# Fitting a minibinder to a phage head-tail connector protein

How does a small helical protein grip a surface that is part oily and part charged? This site on a phage head-tail connector protein sets leucines, alanine and proline among acidic, basic and amide side chains. A binder has to cover the nonpolar patches without stranding the polar groups beside them.

The target sequence is MDMIELFKASVPEENSEELIMQYLDTAQSIILAHRFPFGTDRTEVEPQYKGLQLRIAIDLYNKRGAEGEKAHSENGVSRTYESSWVSQQLLDEIVPKAEVL

The starting minibinder is SQRDRAVKEAKKLYKKYGKESDAVKKAYKAFEILVENLGSPEDLLRDAIAILESNLKYNEREGKKKDAKAIKKLIKDLKKVLKNVLKNQ

Predicted complex (target, then binder):
Amino acid sequence: MDMIELFKASVPEENSEELIMQYLDTAQSIILAHRFPFGTDRTEVEPQYKGLQLRIAIDLYNKRGAEGEKAHSENGVSRTYESSWVSQQLLDEIVPKAEVL
Amino acid sequence: SQRDRAVKEAKKLYKKYGKESDAVKKAYKAFEILVENLGSPEDLLRDAIAILESNLKYNEREGKKKDAKAIKKLIKDLKKVLKNVLKNQ
């Protein structure tokens, strides 16, 4: 699924594919952290979570003023803070799973 | 099938409001991508609505009142299609 084109349709003002990928990657990290609370070697979400990745990336982008403040803080705090800016309804779509490493 | 009916109805709605708005015309391409990649009518409609809600905020911020109005109508009608899909499961 062409995630960059779908993101561009959602936020027509954004022309930087590099920045778009940063939001998509951040959304992916959030999903993987909630999906696999005990850790994972995965670098990509499962196919059934690609739509949620898009919706979380859009949500993060539309709150980007507040995200800029998070990015100024600490790395560990920034990761937790990014998660807390995502709508709880989106996070609730993630079903935790144990993965054998 | 339920999916084929939902997709057909949604395409009619995009076409209807695309006559009023270039923003809706452009958004139709994103809907085609969703249709090609998502098998579930619920998932494709949820993603379509999320894209449009974000696009609406952009058009409202830019003062593009005609585009914003058309997008609002499209979102409202797509939510009805989604409700019907969920009701018939």
């Amino acid at each position: 699924m062409d995630m960059i084109e779908l993101f561009k349709a959602s936020v027509p003002e954004e022309n930087s594919e590099e920045l778009i990928m940063q939001y998509l990657d951040t959304a992916q990290s959030i999903i993987l952290a909630h999906r696999f609370p005990f850790g994972t070697d995965r670098t990509e979400v499962e196919p059934q979570y690609k739509g949620l990745q898009l919706r979380i990336a859009i949500d993060l982008y539309n709150k980007r003023g507040a995200e800029g403040e998070k990015a100024h803080s600490e790395n560990g705090v920034s990761r937790t803070y990014e998660s807390s800016w995502v709508s709880q309804q989106l996070l609730d779509e993630i079903v935790p799973k144990a993965e054998v490493l | 099938s339920q999916r084929d009916r939902a997709v057909k109805e949604a395409k009619k709605l995009y076409k209807k409001y695309g006559k009023e708005s270039d923003a809706v015309k452009k958004a139709y391409k994103a809907f085609e991508i969703l249709v090609e990649n998502l098998g579930s009518p619920e998932d494709l409609l949820r993603d379509a609505i999320a894209i449009l809600e974000s696009n609406l905020k952009y058009n409202e911020r830019e003062g593009k009142k005609k585009d914003a109005k058309a997008i609002k109508k499209l979102i409202k009608d797509l939510k009805k299609v989604l409700k019907n899909v969920l009701k018939n499961q």

Every structure and binding outcome here is a computer prediction, with nothing measured. Each mutant is made from, and compared with, the best design so far, called the working design.

## The target's loop and N-terminus

Should I expect K57M with Y58F to leave predicted binding intact, or change it? Change it, for the better. On binder helix 3, Lys57 has no steady partner, whereas Met57 rests against target Asn62. Tyr58 covers target Pro12 and Glu13, and Phe58 adds Val11, Tyr61 and Asn62. Broader coverage may outweigh the lost hydrogen bond from binder Ser54 to target Asn62, though neither swap can take the credit alone. Both enter the working design.

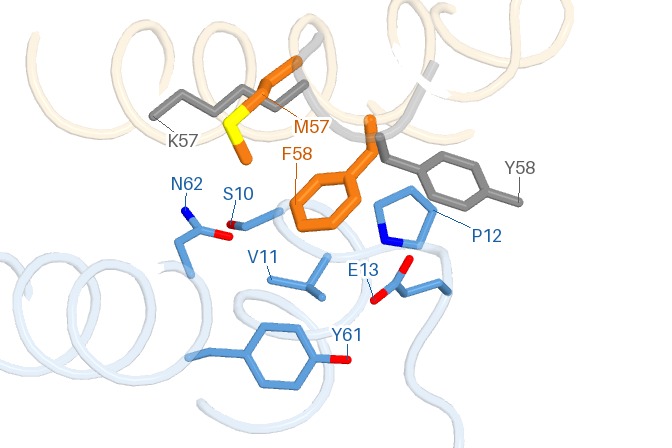
K57M and Y58F near target Pro12, Glu13 and Asn62, with old side chains gray, new ones orange and target residues blue. Here and below, any dashes link polar atoms that lie close in one sampled model; the discussion ignores those that don't recur across predictions.

Is N37I with R61K a good idea or a bad one for binding? A bad one, as predicted affinity drops. Asn37, on binder helix 2, lies against target Met1, while Ile37 only grazes Asp2 and Leu6. On helix 3, Lys61 forms a salt bridge with target Glu13, where Arg61 has no steady contact in the working design. That new bridge apparently cannot make up the cost.

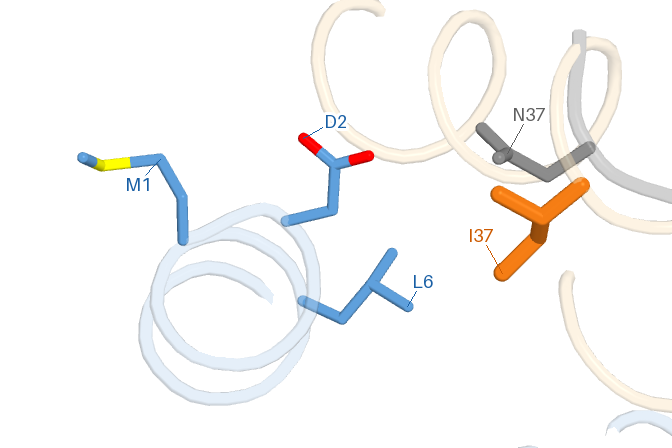
N37I beside target Met1, Asp2 and Leu6.

Is modelled binding tighter or looser after F58P? Far looser. The binder loses the ring that spans target Val11 to Glu13, Tyr61 and Asn62, and no reliable bound arrangement emerges. Proline also lacks the backbone NH that a helix uses for hydrogen bonding, so it may distort helix 3.

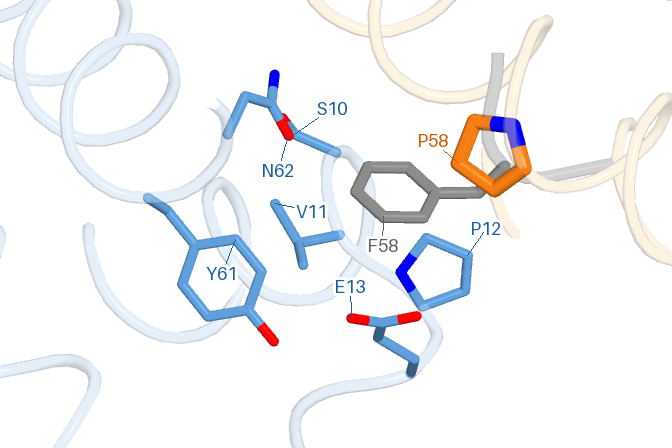
F58P overlaid on the working design's pose, near target Val11, Pro12, Glu13 and Tyr61.

If the N37W mutant were built, would it beat the working design? Probably not, as it is predicted to fall far short. Binder Trp37 reaches target Asp2, Met3 and Leu6 but gives up Asn37's contact with Met1. The bulky ring may sit poorly at the tip of the target's chain, however much surface it touches.

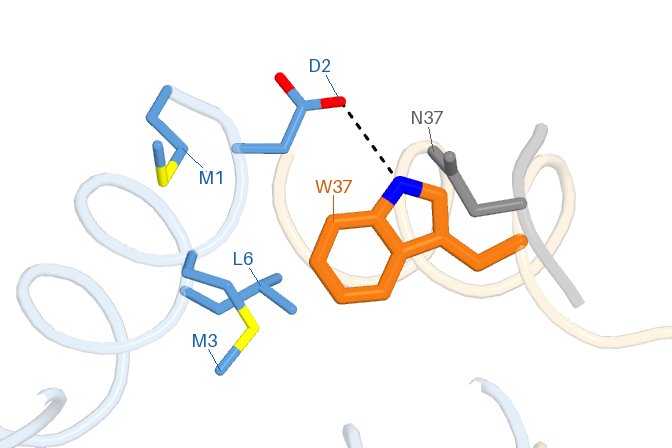
N37W among target Met1, Asp2, Met3 and Leu6.

## Helix 2 against the target's first helix

Should I expect I33G to change computed binding? Yes, and much for the worse. Binder Ile33 leans on target Glu5 and Leu6, and with glycine there the model cannot place the binder with confidence. Glycine offers no side chain to cover the leucine and tends to loosen a helix, and either could explain the loss.

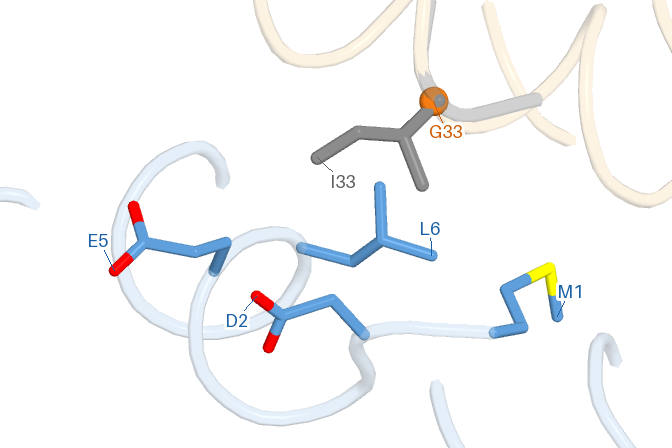
I33G overlaid on the working design's pose, facing target Glu5 and Leu6.

What about A30N with A50S, good idea or bad? Bad, with a steep fall in predicted affinity and no dependable pose. Binder Ala30 skims target Leu6 and Ala9, while Ala50, on helix 3, sits against target Arg55. Both swaps put polar groups where a small, helix-friendly methyl fits, but their effects cannot be separated.

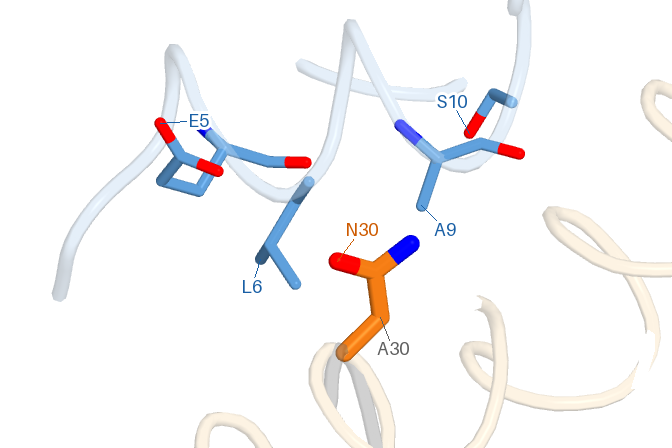
A30N overlaid on the working design's pose, near target Leu6 and Ala9.

Tighter or looser after I33L with L34V? Neither, really, in the prediction. Binder Leu33 keeps target Leu6 but lets go of Glu5, and the shorter Val34 only brushes the Leu6 that Leu34 rests on. Helix 3 trades some contacts at target Ala9 to Val11 for others at Arg55 and Asn62. The patch seems to tolerate this reshuffling of aliphatic side chains, but the swaps are not kept.

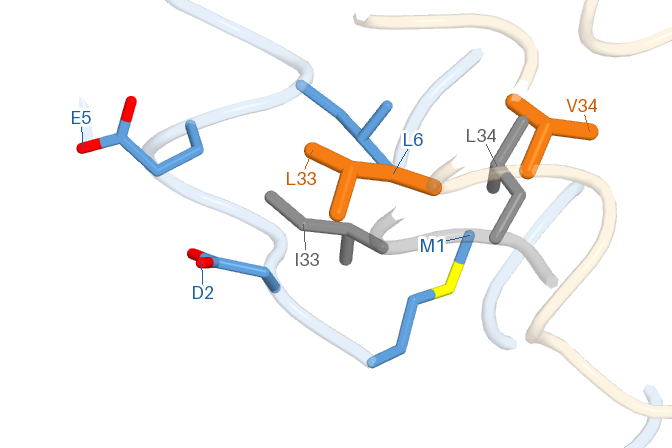
I33L and L34V opposite target Glu5 and Leu6.

Would a mutant carrying only N37I outdo the working design? Probably not, since its computed binding is weaker. Binder position 37 again leaves target Met1, making only glancing contact with Asp2, Leu6 and Lys50. This swap is therefore costly even without R61K. Like tryptophan, isoleucine is more hydrophobic than asparagine and misses Met1, which suggests that fit matters more here than oiliness.

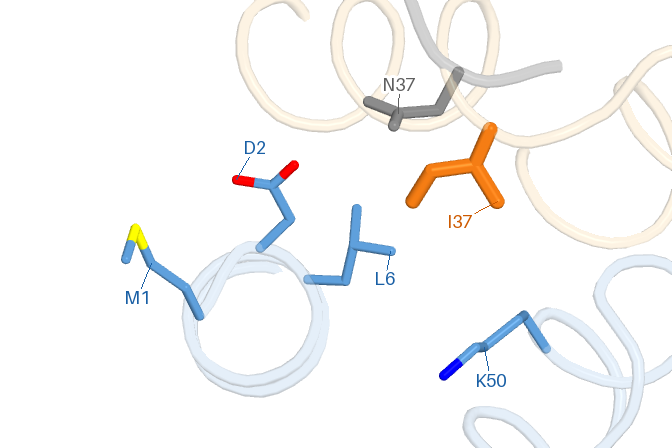
N37I with target Met1, Asp2, Leu6 and Lys50.

Should I expect I33R to leave binding intact? No, the prediction changes for the worse. Binder Arg33 stays against target Glu5 but forms no salt bridge with it, and Ile33's contact with Leu6 disappears. Uncovering that leucine is the likely cost, even with an opposite charge placed beside the glutamate.

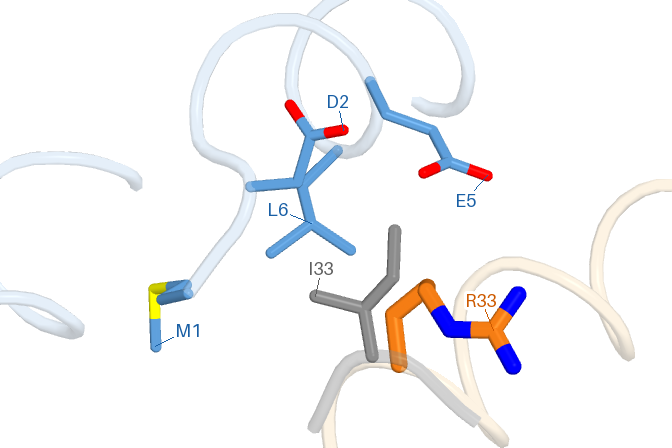
I33R next to target Glu5 and Leu6.

Is I33D with L34F a good idea for binding? No, predicted affinity falls sharply, and the binder has no convincing placement. Both original side chains cover target Leu6. Aspartate would bring negative charge close to that leucine and to target Asp2 and Glu5, while phenylalanine may be too bulky. Either or both could be responsible.

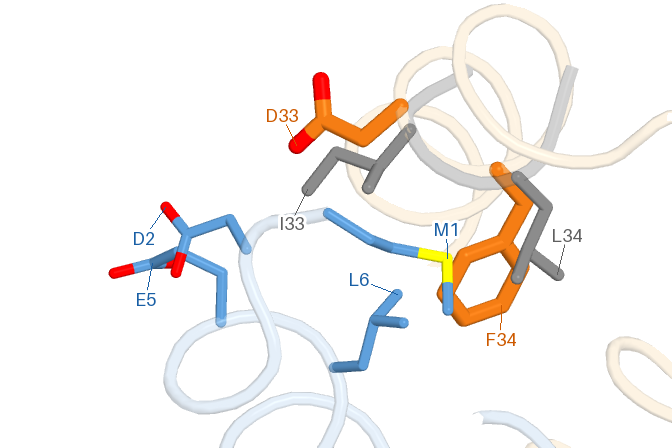
I33D and L34F overlaid on the working design's pose, near target Asp2, Glu5 and Leu6.

## Helix 3 between the loop and Asn62

Does the model show tighter or looser binding after L34I with F58E? Much looser, with no trustworthy complex. Binder Leu34 normally meets target Leu6, and isoleucine branches at a different point. Glu58 replaces a broadly contacting ring with an acid beside target Glu13. Repulsion is a plausible cause, although the pairing leaves that unproven.

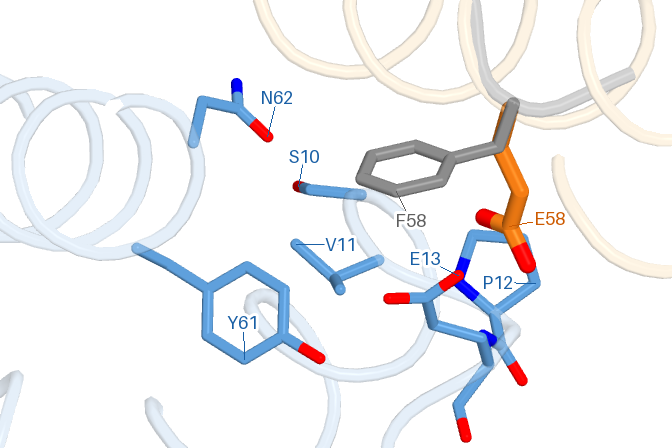
F58E overlaid on the working design's pose, near target Pro12, Glu13 and Asn62.

Assuming the F58H mutant were built, would it beat the working design? Most likely yes, the prediction says. Binder His58 gives up target Tyr61 but still lies along Val11, Pro12 and Glu13, and it adds hydrogen bonds to Glu13 and Asn62. Binder Ser54 also regains its bond to Asn62. Histidine seems to suit this mixed surface by offering a flat ring with polar nitrogens. His58 joins the working design.

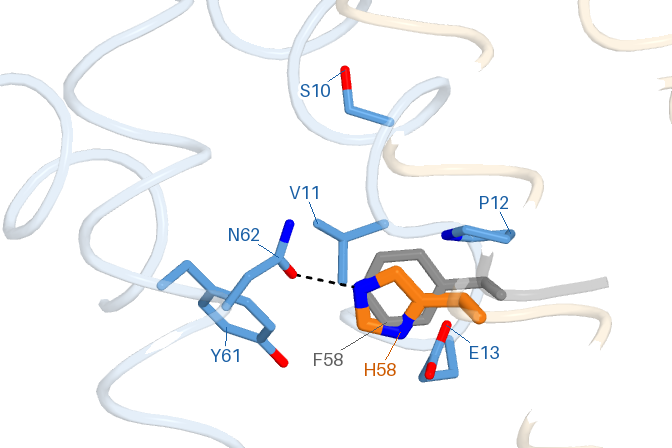
F58H beside target Val11, Pro12, Glu13 and Asn62.

Should I expect S54Q to preserve modelled binding, or change it? Change it, for the worse. Binder Ser54 hydrogen-bonds to both the backbone of target Ser10 and Asn62. Gln54 keeps the Asn62 bond and reaches target Ile58, but loses the backbone bond. Binder Asp47 and Ala50 also part from target Arg55, and Leu38 from Met1, so the longer side chain may be nudging the binder out of position.

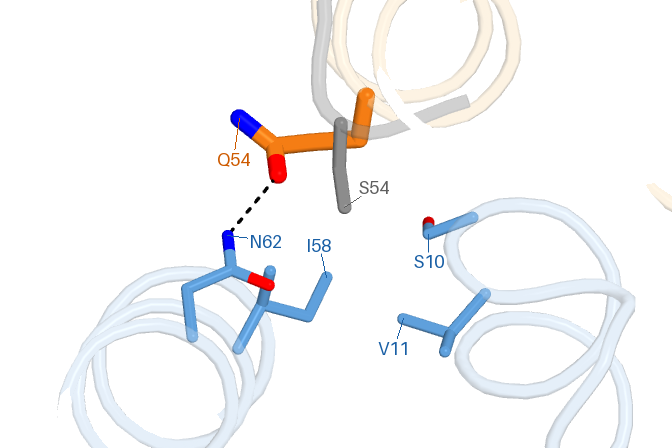
S54Q among target Ser10, Ile58 and Asn62.

## Helix 3, from Arg55 across to Glu13

Good idea or bad idea, D47T? Good, as predicted affinity rises. Binder Asp47 sits against target Gly51 and forms a salt bridge with Arg55, whereas Thr47 only lightly touches Gly51, Leu54 and Arg55. Binder Asp43 takes over the bridge and Leu38 settles against Gly51, although Ile51 loses target Leu6. A neutral residue may be easier to bury here while a neighbor satisfies the arginine. Thr47 is carried forward.

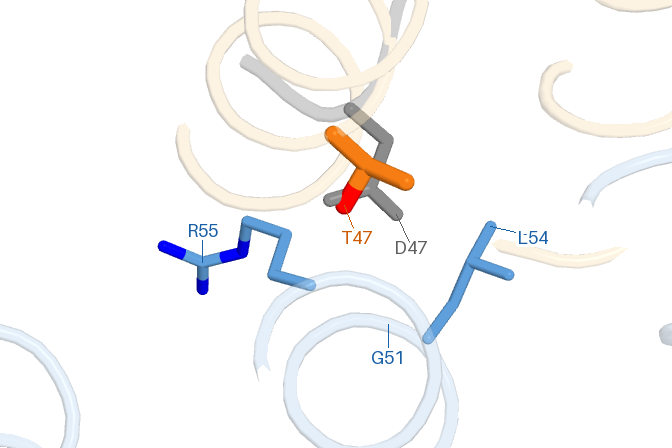
D47T facing target Gly51, Leu54 and Arg55.

Tighter or looser after R46K? Neither, as computed binding stays about level. Like Arg46, binder Lys46 lies alongside target Arg55. It gains a salt bridge with target Glu93 but also brings its positive charge close to Arg55, and the two effects may cancel. The working design keeps arginine.

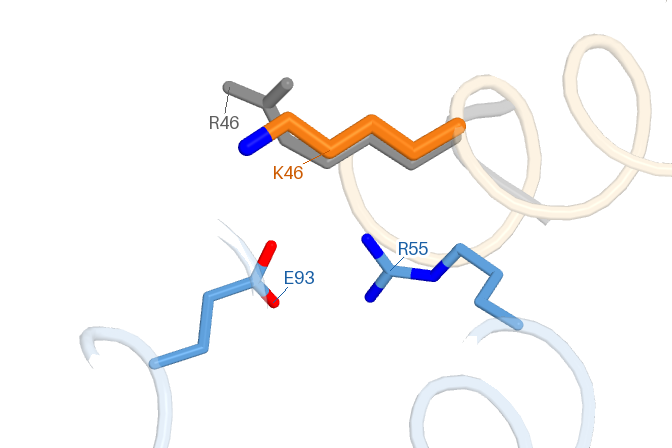
R46K near target Arg55 and Glu93.

Would a mutant with M57Q and E62L come out ahead? Probably not, since it and the working design are predicted to be about even. Binder Gln57 touches target Asn62 more faintly than Met57 does. Binder Leu62 just reaches target Glu13, where Glu62 has no steady contact. Both positions seem peripheral, and neither swap is adopted.

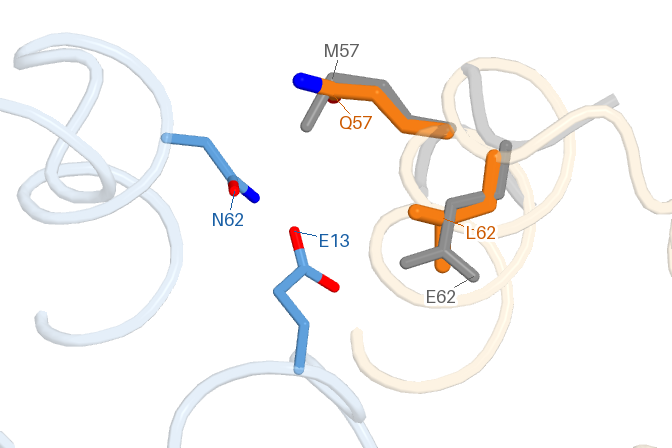
M57Q and E62L with target Glu13 and Asn62.

Should I expect D43E with M57K to leave predicted binding intact? Yes, roughly intact. Binder Glu43 exchanges Asp43's bridge to target Arg55 for contact with Gly51, including a hydrogen bond to its backbone. Lys57 only skims target Asn62, and binder His58 loses its Val11 contact and its bond to Asn62. Gains and losses may balance, though the contacts do not settle this. The working design stays as it is.

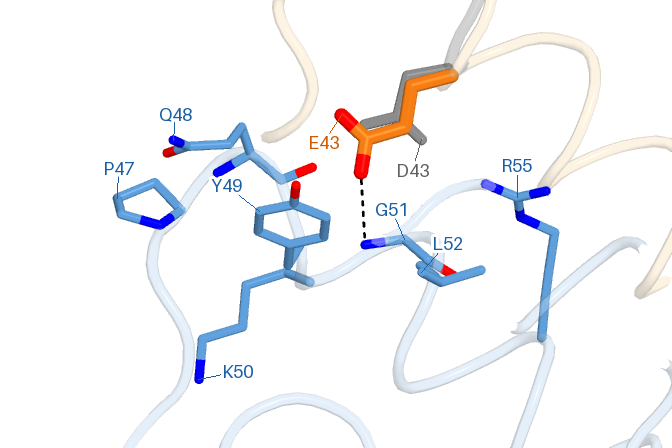
D43E near target Gly51 and Arg55.

## The whole interface

Which design is best overall? The one carrying D47T, K57M and Y58H, the last reached by way of phenylalanine. It is predicted to bind far better than the starting design, with a confidently modelled interface.

Its sequence is SQRDRAVKEAKKLYKKYGKESDAVKKAYKAFEILVENLGSPEDLLRTAIAILESNLMHNEREGKKKDAKAIKKLIKDLKKVLKNVLKNQ

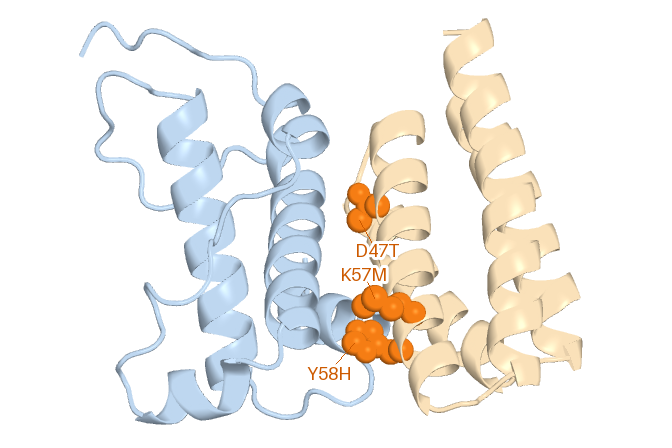
The final complex, with the target pale blue, the binder pale orange and side chains that differ from the start shown as orange spheres.

What does this target want from a binder? On helix 2, the predictions favor medium-sized aliphatic side chains at binder positions 33 and 34 to cover target Leu6, with Asn37 and Leu38 against Met1. They disfavor glycine or arginine at 33 and isoleucine or tryptophan at 37. The pairs I33D with L34F and A30N with A50S are also best avoided.

On helix 3, the favored design sets Ile51 against target Ala9, Ser10 and Leu54, while Ser54 and Asn55 hydrogen-bond to the target backbone at Ala9 and Ser10. A small serine is preferred to glutamine at binder position 54. Position 58 does best with a ring that both covers the loop and hydrogen-bonds to target Glu13 and Asn62, as histidine does. Proline there is strongly disfavored, and glutamate is suspect.

Around target Arg55, the predictions favor neutral threonine at binder position 47, with Ala50 and an acid at 43 nearby. Binder positions 46, 57 and 62 appear more forgiving. Throughout, the modelled gains seem to follow close fit and well-placed polar groups more than added bulk or extra salt bridges.